Designing a minibinder for a DJ-1/PfpI domain-containing protein

An exposed beta strand poses a double chemical problem. Its backbone needs hydrogen-bond partners in a precise geometry, while its side chains need neighbours of suitable shape and charge. This site, on a DJ-1/PfpI domain-containing protein from Bacillus cereus, presents such strands beside a helix, with nonpolar patches lying among lysines and an arginine. All structures and binding outcomes described here are computed predictions, not measurements.

The target sequence is: MSKIVVIITNMFEDSEYSKPVNAFKKAGHKIIRVGLKEGEVVKGKKKGTPVKIDKAVTDVSVEDFDALLIPGGYSPDKLRANEDAVKFTKEFAESGKPIFSICHGPQLLITADVLKGRKITGWKSIIQI

The starting binder is: QLDTRLYKAKDKNGRVVMPMIFKDAPESLRKLVLLEMLDDEYASIEEIPDDEDDEDYGVYDFN

In silico complex, binder last:
Amino acid sequence: MSKIVVIITNMFEDSEYSKPVNAFKKAGHKIIRVGLKEGEVVKGKKKGTPVKIDKAVTDVSVEDFDALLIPGGYSPDKLRANEDAVKFTKEFAESGKPIFSICHGPQLLITADVLKGRKITGWKSIIQI
Amino acid sequence: QLDTRLYKAKDKNGRVVMPMIFKDAPESLRKLVLLEMLDDEYASIEEIPDDEDDEDYGVYDFN
Repeated sequence: MSKIVVIITNMFEDSEYSKPVNAFKKAGHKIIRVGLKEGEVVKGKKKGTPVKIDKAVTDVSVEDFDALLIPGGYSPDKLRANEDAVKFTKEFAESGKPIFSICHGPQLLITADVLKGRKITGWKSIIQI
Repeated sequence: QLDTRLYKAKDKNGRVVMPMIFKDAPESLRKLVLLEMLDDEYASIEEIPDDEDDEDYGVYDFN
């Protein structure tokens, strides 16, 4: 049993949260939602899927988790403006633990500067920004 | 496993609709997530070749 951290805020793509979270839960993993403020309910951009934040990013350590999920949508763009979210993401990537970055999720990884020396993919519109 | 795997999801017409980056993830976890992502919207998912350069997306050496 592993603890999967989902780093997430408002305007995430509903299915890019729901589908991988459901897959992890079916496999017996635990999901911890980490965002900007503990207890905040953030909403998906397409269907308004509510997600309650379990812990603020300032209140967790990489040691608490086994893997990181970054759903896409506009959530990664909002997260990369937050210094604590970027710091947590950078530390997570440096630990060598698995990261699953979906759609626009790479915006956060790029800002955290953790892809150096690796081949990456992404939409040209977000990579060039 | 210390690798970065690059995937593209295609719609039913074969158009690429979503690129993805899985960093340092073991094969069993990658397959778990990729299988669940398949549906009407994402009809197939395949790994992206290292030299692919499409008009809308591509593979980049990040330095």

The binder's second strand pairs with the target's backbone from Ile99 to Cys103, and its fourth strand runs along target Gly117 to Trp123. Its first helix lies against the target helix that carries Lys19 and Ala23. Each design is made from the current lead, initially the starting binder, and compared with it. Mutations carry forward only when a design takes the lead.

The first design combines Leu6Gly and Met20Glu, and it is predicted to bind far more weakly. In the lead, Leu6 of the binder's first strand rests on target Lys119, Ile120 and Thr121, while Met20 of the second strand meets target Ile102. The variant cannot be placed reliably. Removing a side chain and putting a charge beside isoleucine could each be costly, but their effects cannot be separated.

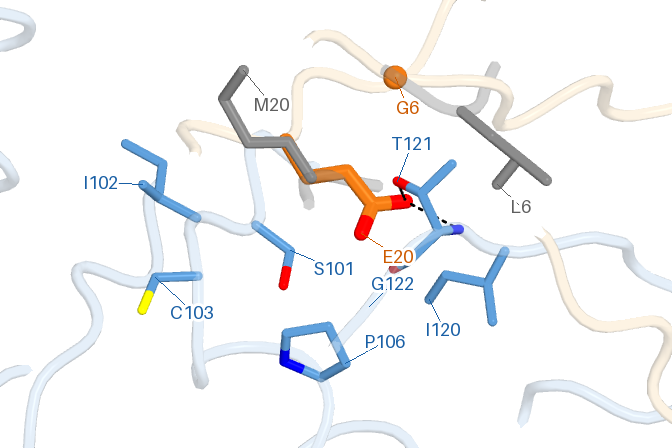
Leu6Gly and Met20Glu near target Ile102, Ile120 and Thr121, with old side chains in gray, new ones in orange and target residues in blue. Each close-up shows one of several predicted models, with close polar atoms joined by dashes; the description keeps to bonds found in a majority of the models.

With Ile21Thr, in the second strand, predicted affinity rises. Threonine keeps the backbone pairing with target Ser101 and the contact with Ile120, gives up Pro106, and hydrogen-bonds to the backbone of Thr121. Binder Gly58 and Tyr60 also gain hydrogen bonds to target Gly122. Threonine has the beta-branched shape that suits a strand, and its hydroxyl plausibly satisfies a backbone group that isoleucine could only cover. This design becomes the current lead.

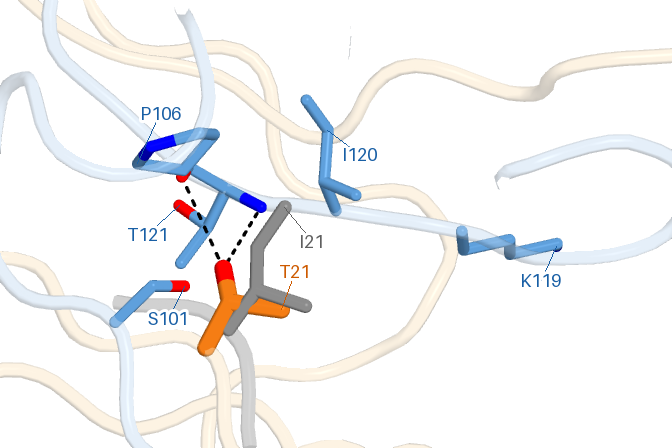
Ile21Thr among target Ser101, Pro106, Ile120 and Thr121.

The loop mutations Asp24Gln and Asn63Leu come out far behind in the prediction. Binder Asp24 forms a salt bridge with target Arg118, which neutral glutamine loses, and several contacts along the second strand disappear too. Binder residue 63 hardly reaches the target in either form, so the lost charge pair is the likelier cause.

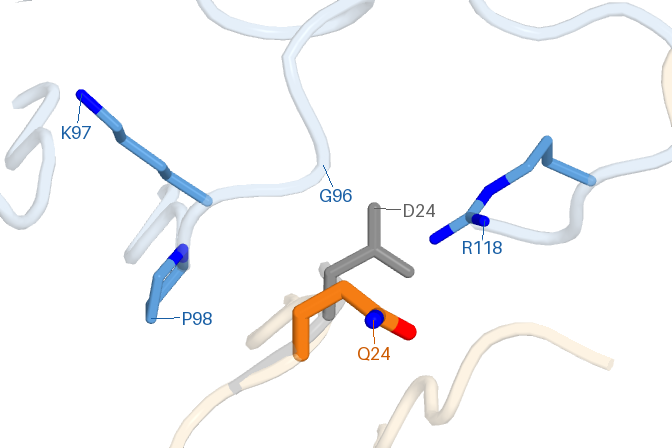
Asp24Gln with target Gly96, Lys97, Pro98 and Arg118.

Pairing Val17Glu in the second strand with Asp50Glu in a loop is computed to be unfavorable. Binder residue 50 still touches target Lys119 but loses its salt bridge there. Residue 17 only grazes target Trp123 before and after. Either the lost bridge or glutamate's lower preference for a strand could be responsible.

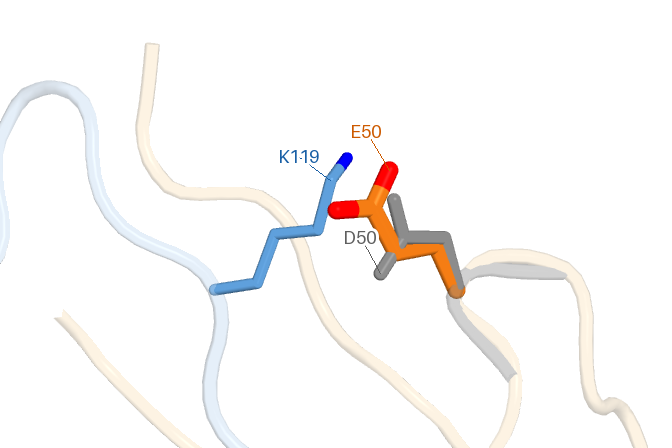
Asp50Glu beside target Lys119.

The next design carries Phe22Asp and Ala25Val, and predicted affinity falls steeply. Binder residue 22, in the second strand, still meets target Phe100, while the valine in the following loop reaches Pro98 as well as Phe100. Proximity alone says little about chemistry: a carboxylate pays to shed water and gets little back from a phenyl ring. That is a plausible cause, although the bulkier valine may contribute.

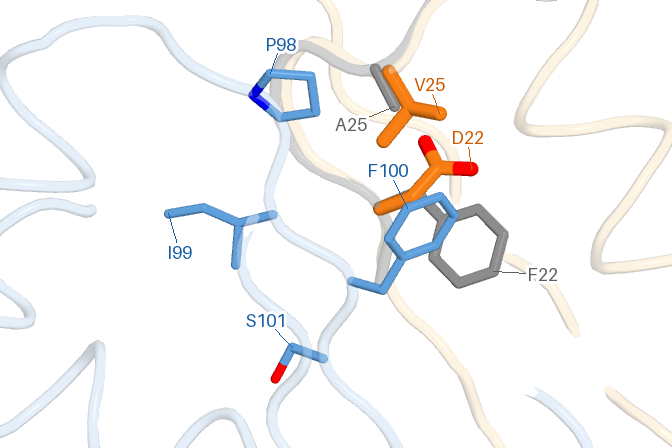
Phe22Asp and Ala25Val along target Pro98 to Ser101.

Glu36Asp in the first helix, together with Phe62Leu in the fourth strand, gives a design predicted to bind more weakly. The shorter acid loses its salt bridge to target Lys26. Leucine still touches target Ile110 and Ile120, but loses Leu115 and the backbone pairing with Gly117 and Arg118. Both mutations reduce a side chain's reach, and either may matter.

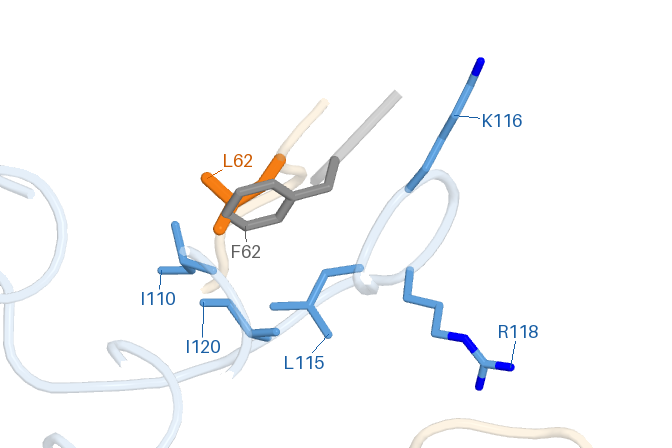
Phe62Leu among target Ile110, Leu115, Arg118 and Ile120.

Pro19Lys with Asp24Leu is computed to be strongly unfavorable, and no dependable model of the complex emerges. In the lead, second-strand Pro19 sits against target Cys103, Thr121, Gly122 and Trp123. Lysine would bring a charge to this uncharged patch, and leucine at binder position 24 cannot form the bridge to target Arg118. Both changes are suspects.

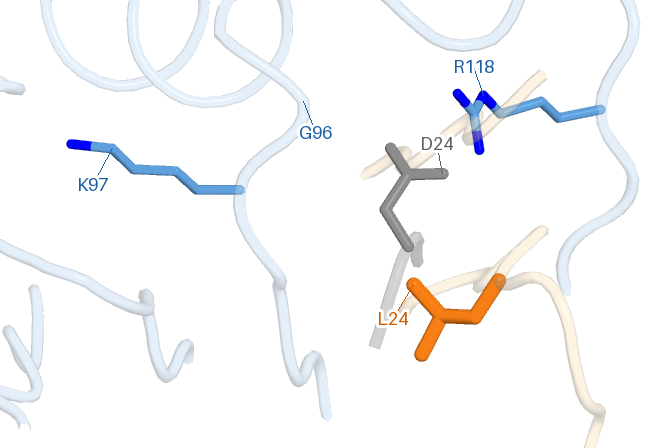
Asp24Leu near target Gly96, Lys97 and Arg118, with the variant laid onto the earlier design's pose.

Glu55Arg leaves predicted affinity about the same. This binder loop position only brushes target Lys124 with either side chain. Even a charge reversal near a lysine can pass unnoticed, probably because the side chain stays mostly in water. The current lead is retained.

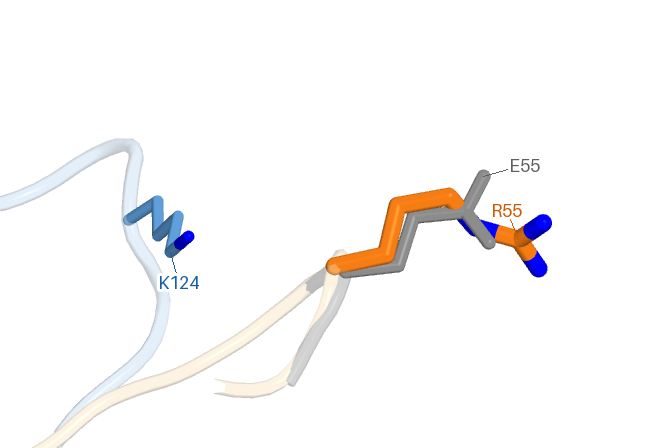
Glu55Arg near target Lys124.

Phe62Lys, on its own, comes out behind in the prediction. The backbone pairing with target Gly117 and Arg118 survives, and lysine still lies against Leu115 and Ile120, but contact with Ile110 is gone. Nearby, binder Tyr60 loses its hold on target Gly122. This cluster of aliphatic side chains appears to prefer a broad nonpolar ring to a flexible chain with a charged tip.

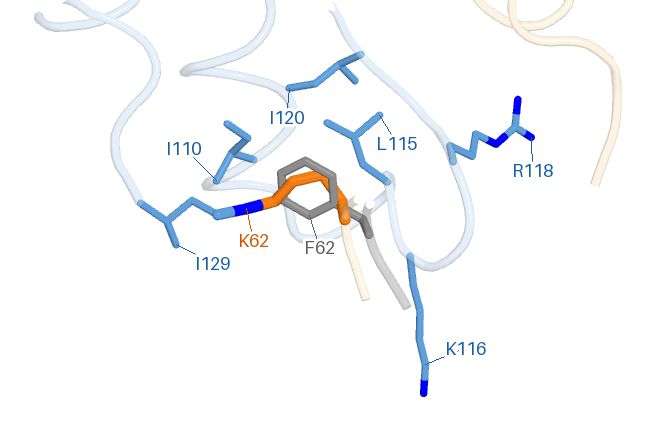
Phe62Lys with target Ile110, Leu115, Ile120 and Ile129.

The design with Pro19Leu is predicted to bind more tightly. Leucine keeps the backbone hydrogen bond with target Cys103 and the contacts with Gly122 and Trp123. Some other contacts are actually lost, so the interface does not explain the gain. One possibility is that the binder's second strand forms more readily without proline, which restricts the backbone and lacks an amide hydrogen. The current lead now carries Leu19 and Thr21.

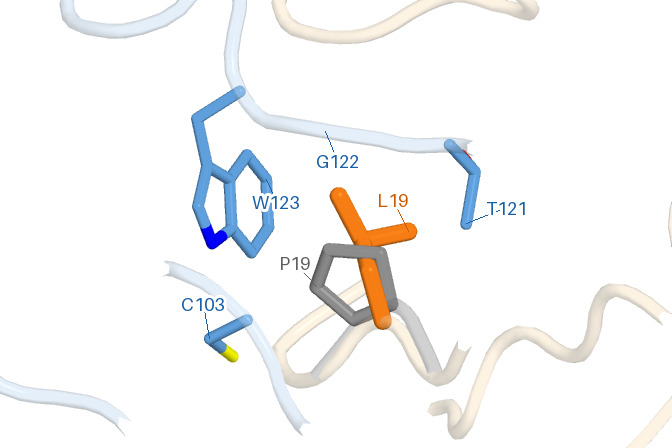
Pro19Leu beside target Cys103, Thr121, Gly122 and Trp123.

When Val17Ile and Met18Thr are made together in the second strand, predicted affinity drops sharply, and the binder's placement becomes uncertain. In the lead, Met18 lies across target Ile102 and Cys103, which a short, polar threonine may cover poorly. Val17 scarcely meets the target, but its mutation cannot be ruled out as a cause.

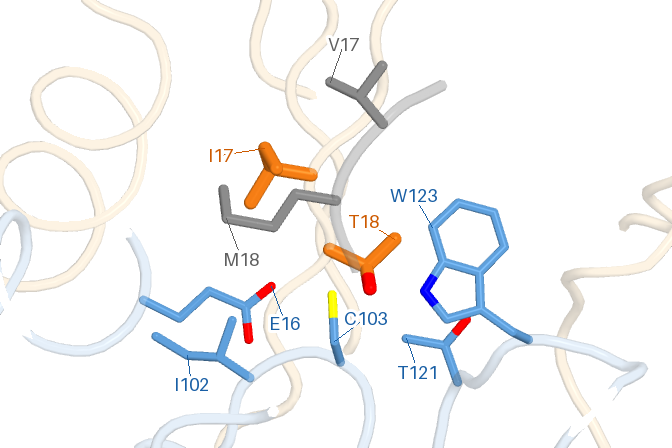
Val17Ile and Met18Thr near target Glu16, Ile102, Cys103 and Trp123, overlaid on the earlier design's pose.

Leu6Val is computed to be unfavorable. From the binder's first strand, leucine spans target Lys119, Ile120 and Thr121, whereas valine reaches only Thr121. Valine is nonpolar and well suited to strands, so the likely shortcoming is its length.

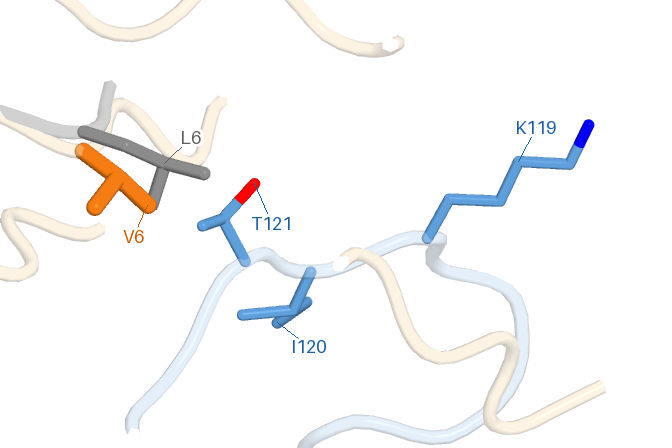
Leu6Val against target Lys119, Ile120 and Thr121.

Leu19Met comes out level in the prediction. Methionine preserves the backbone bond to target Cys103 and the contacts with Gly122 and Trp123. It adds Thr121, while binder Met18 loses target Ile102. The position seems to accept either nonpolar chain, and leucine stays in the lead.

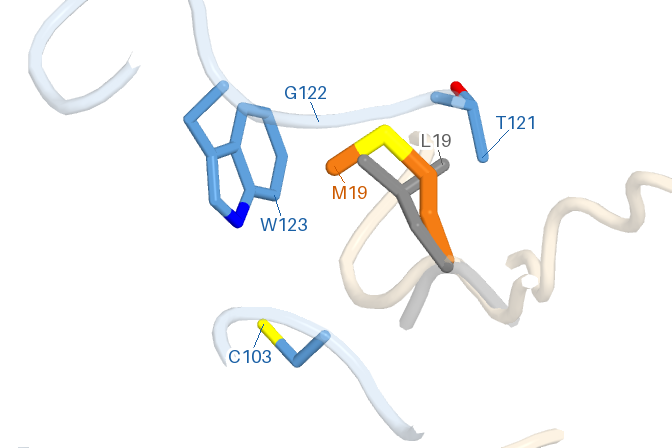
Leu19Met with target Cys103, Thr121, Gly122 and Trp123.

With Val17Met alone, the binder is predicted to bind far more weakly, and no trustworthy arrangement of the complex is found. Valine has only glancing contact with target Trp123, so its contacts do not account for this. It may instead support the binder's own fold or the shape of its second strand.

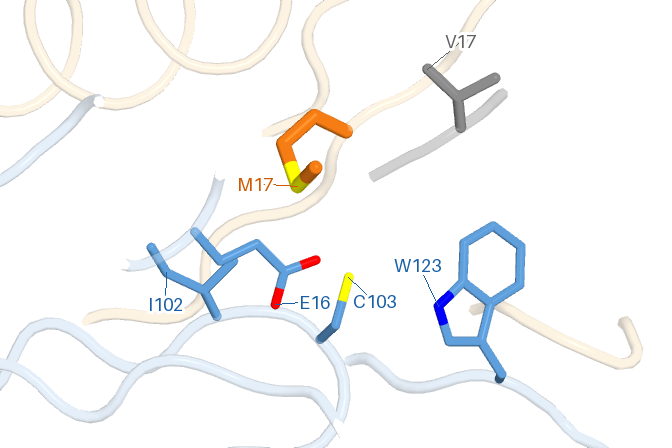
Val17Met near target Glu16, Ile102, Cys103 and Trp123, placed on the earlier design's pose.

Met37Leu in the first helix and Glu55Phe in a loop together come out far behind in the prediction, again without a reliable complex. Binder Met37 rests on target Lys19 and Pro20, where branched leucine may fit poorly. Phenylalanine at binder position 55 would put a nonpolar ring on a probably exposed loop. That position tolerates arginine, but this does not establish that it tolerates phenylalanine.

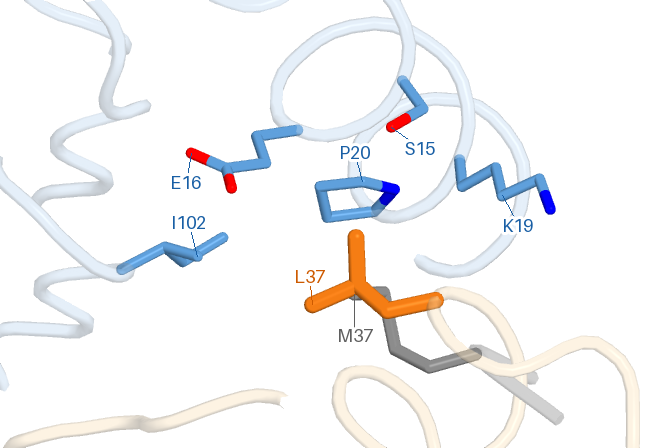
Met37Leu near target Glu16, Lys19, Pro20 and Ile102.

Asp61Glu, in the fourth strand, is computed to be roughly neutral and is not kept. Aspartate forms a salt bridge with target Lys119, while glutamate makes little contact with it or with Arg118. This bridge seems to contribute little, as is common when water competes for both charges.

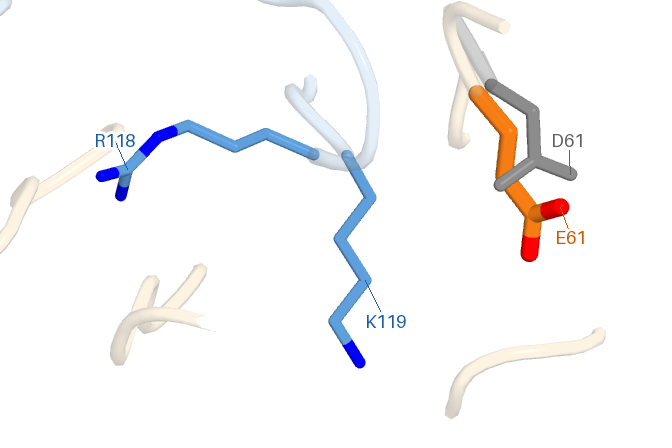
Asp61Glu beside target Arg118 and Lys119.

Lys23Leu and Met37Phe are introduced together, and predicted affinity rises. In the second strand, Lys23 holds a positive charge close to target Arg118. Leucine removes that repulsion and keeps the packing and the backbone pairing with target Ile99, though it gives up a hydrogen bond to Ala93. In the helix, Phe37 retains target Lys19 and Pro20 and extends to Glu16 and Ile102. Charge relief and broader packing may both help, and neither is tested alone. Both mutations join the current lead.

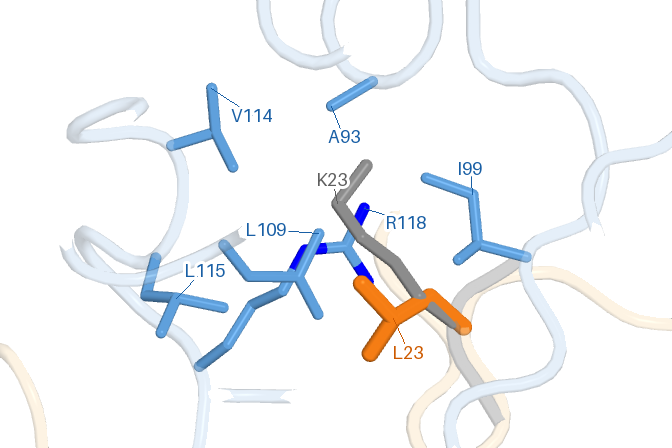
Lys23Leu among target Ala93, Ile99, Leu115 and Arg118.

The design with Phe37Val and Val59Ala is predicted to bind more weakly. Valine at binder position 37 loses the ring's contacts and only skims target Lys19. In the fourth strand, alanine no longer leans on target Lys119. Both mutations shrink a nonpolar side chain, so the cost probably comes from lost packing at one or both sites.

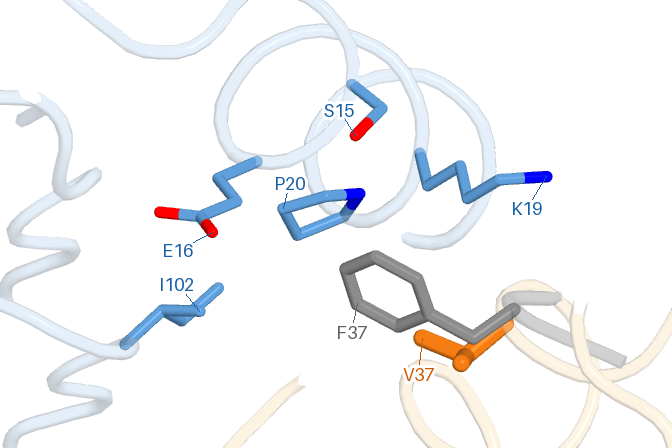
Phe37Val with target Glu16, Lys19, Pro20 and Ile102.

Asp50Glu, now by itself, makes no appreciable difference to predicted affinity, and the lead stands. Either acid rests against target Lys119. This points to Val17Glu as the costly half of the earlier pair, with some doubt, because binder Asp50 has a salt bridge to lose in that earlier lead and none in this one.

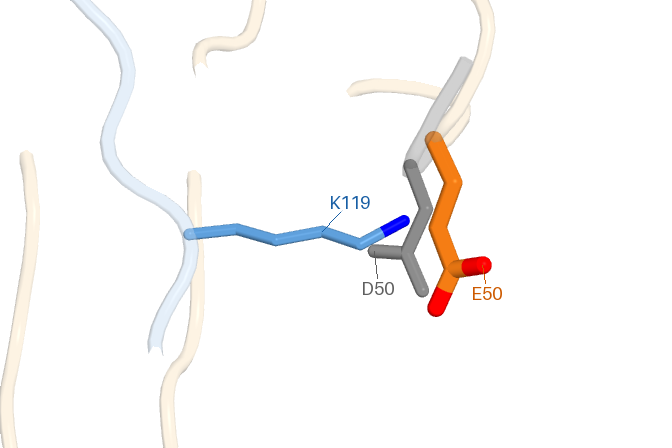
Asp50Glu next to target Lys119.

The best design overall carries Pro19Leu, Ile21Thr, Lys23Leu and Met37Phe, and it is predicted to bind far more tightly than the starting binder, with a confidently modelled interface.

Its sequence is: QLDTRLYKAKDKNGRVVMLMTFLDAPESLRKLVLLEFLDDEYASIEEIPDDEDDEDYGVYDFN

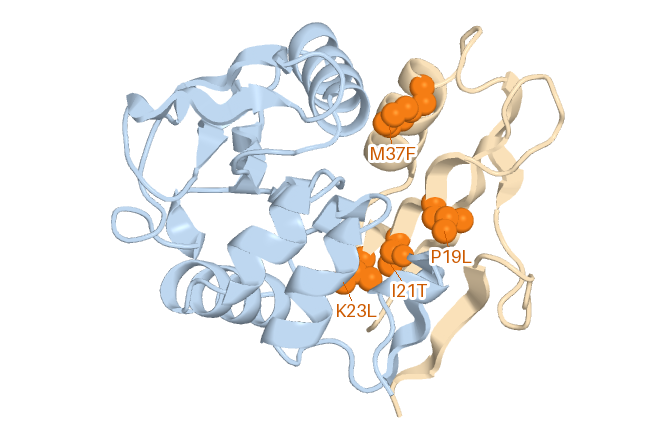
The whole final complex, with the target in pale blue, the binder in pale orange and the side chains that differ from the start as orange spheres.

For this target, the predictions favor a binder that pairs its backbone with both target strands and supports the pairing with well-fitted side chains. Along the binder's second strand, they favor valine at 17, leucine or methionine at 19, and threonine at 21, where a hydroxyl can reach the target's backbone. Elsewhere they favor a side chain with leucine's reach at 6, and phenylalanine at 62 against target Ile110, Leu115 and Ile120. Paired mutations give less certain support for methionine at 18 and 20, phenylalanine at 22 and 37, and an uncharged leucine at 23 beside an aspartate at 24 that pairs with target Arg118.

The predictions disfavor putting charges against nonpolar patches, shortening side chains that span several target residues, and leaving proline at 19. Binder positions 50, 55 and 61 accept the charged replacements tried alone, but sparse contact is no guarantee of freedom: Val17 hardly meets the target, yet every design that replaces it comes out behind in the prediction.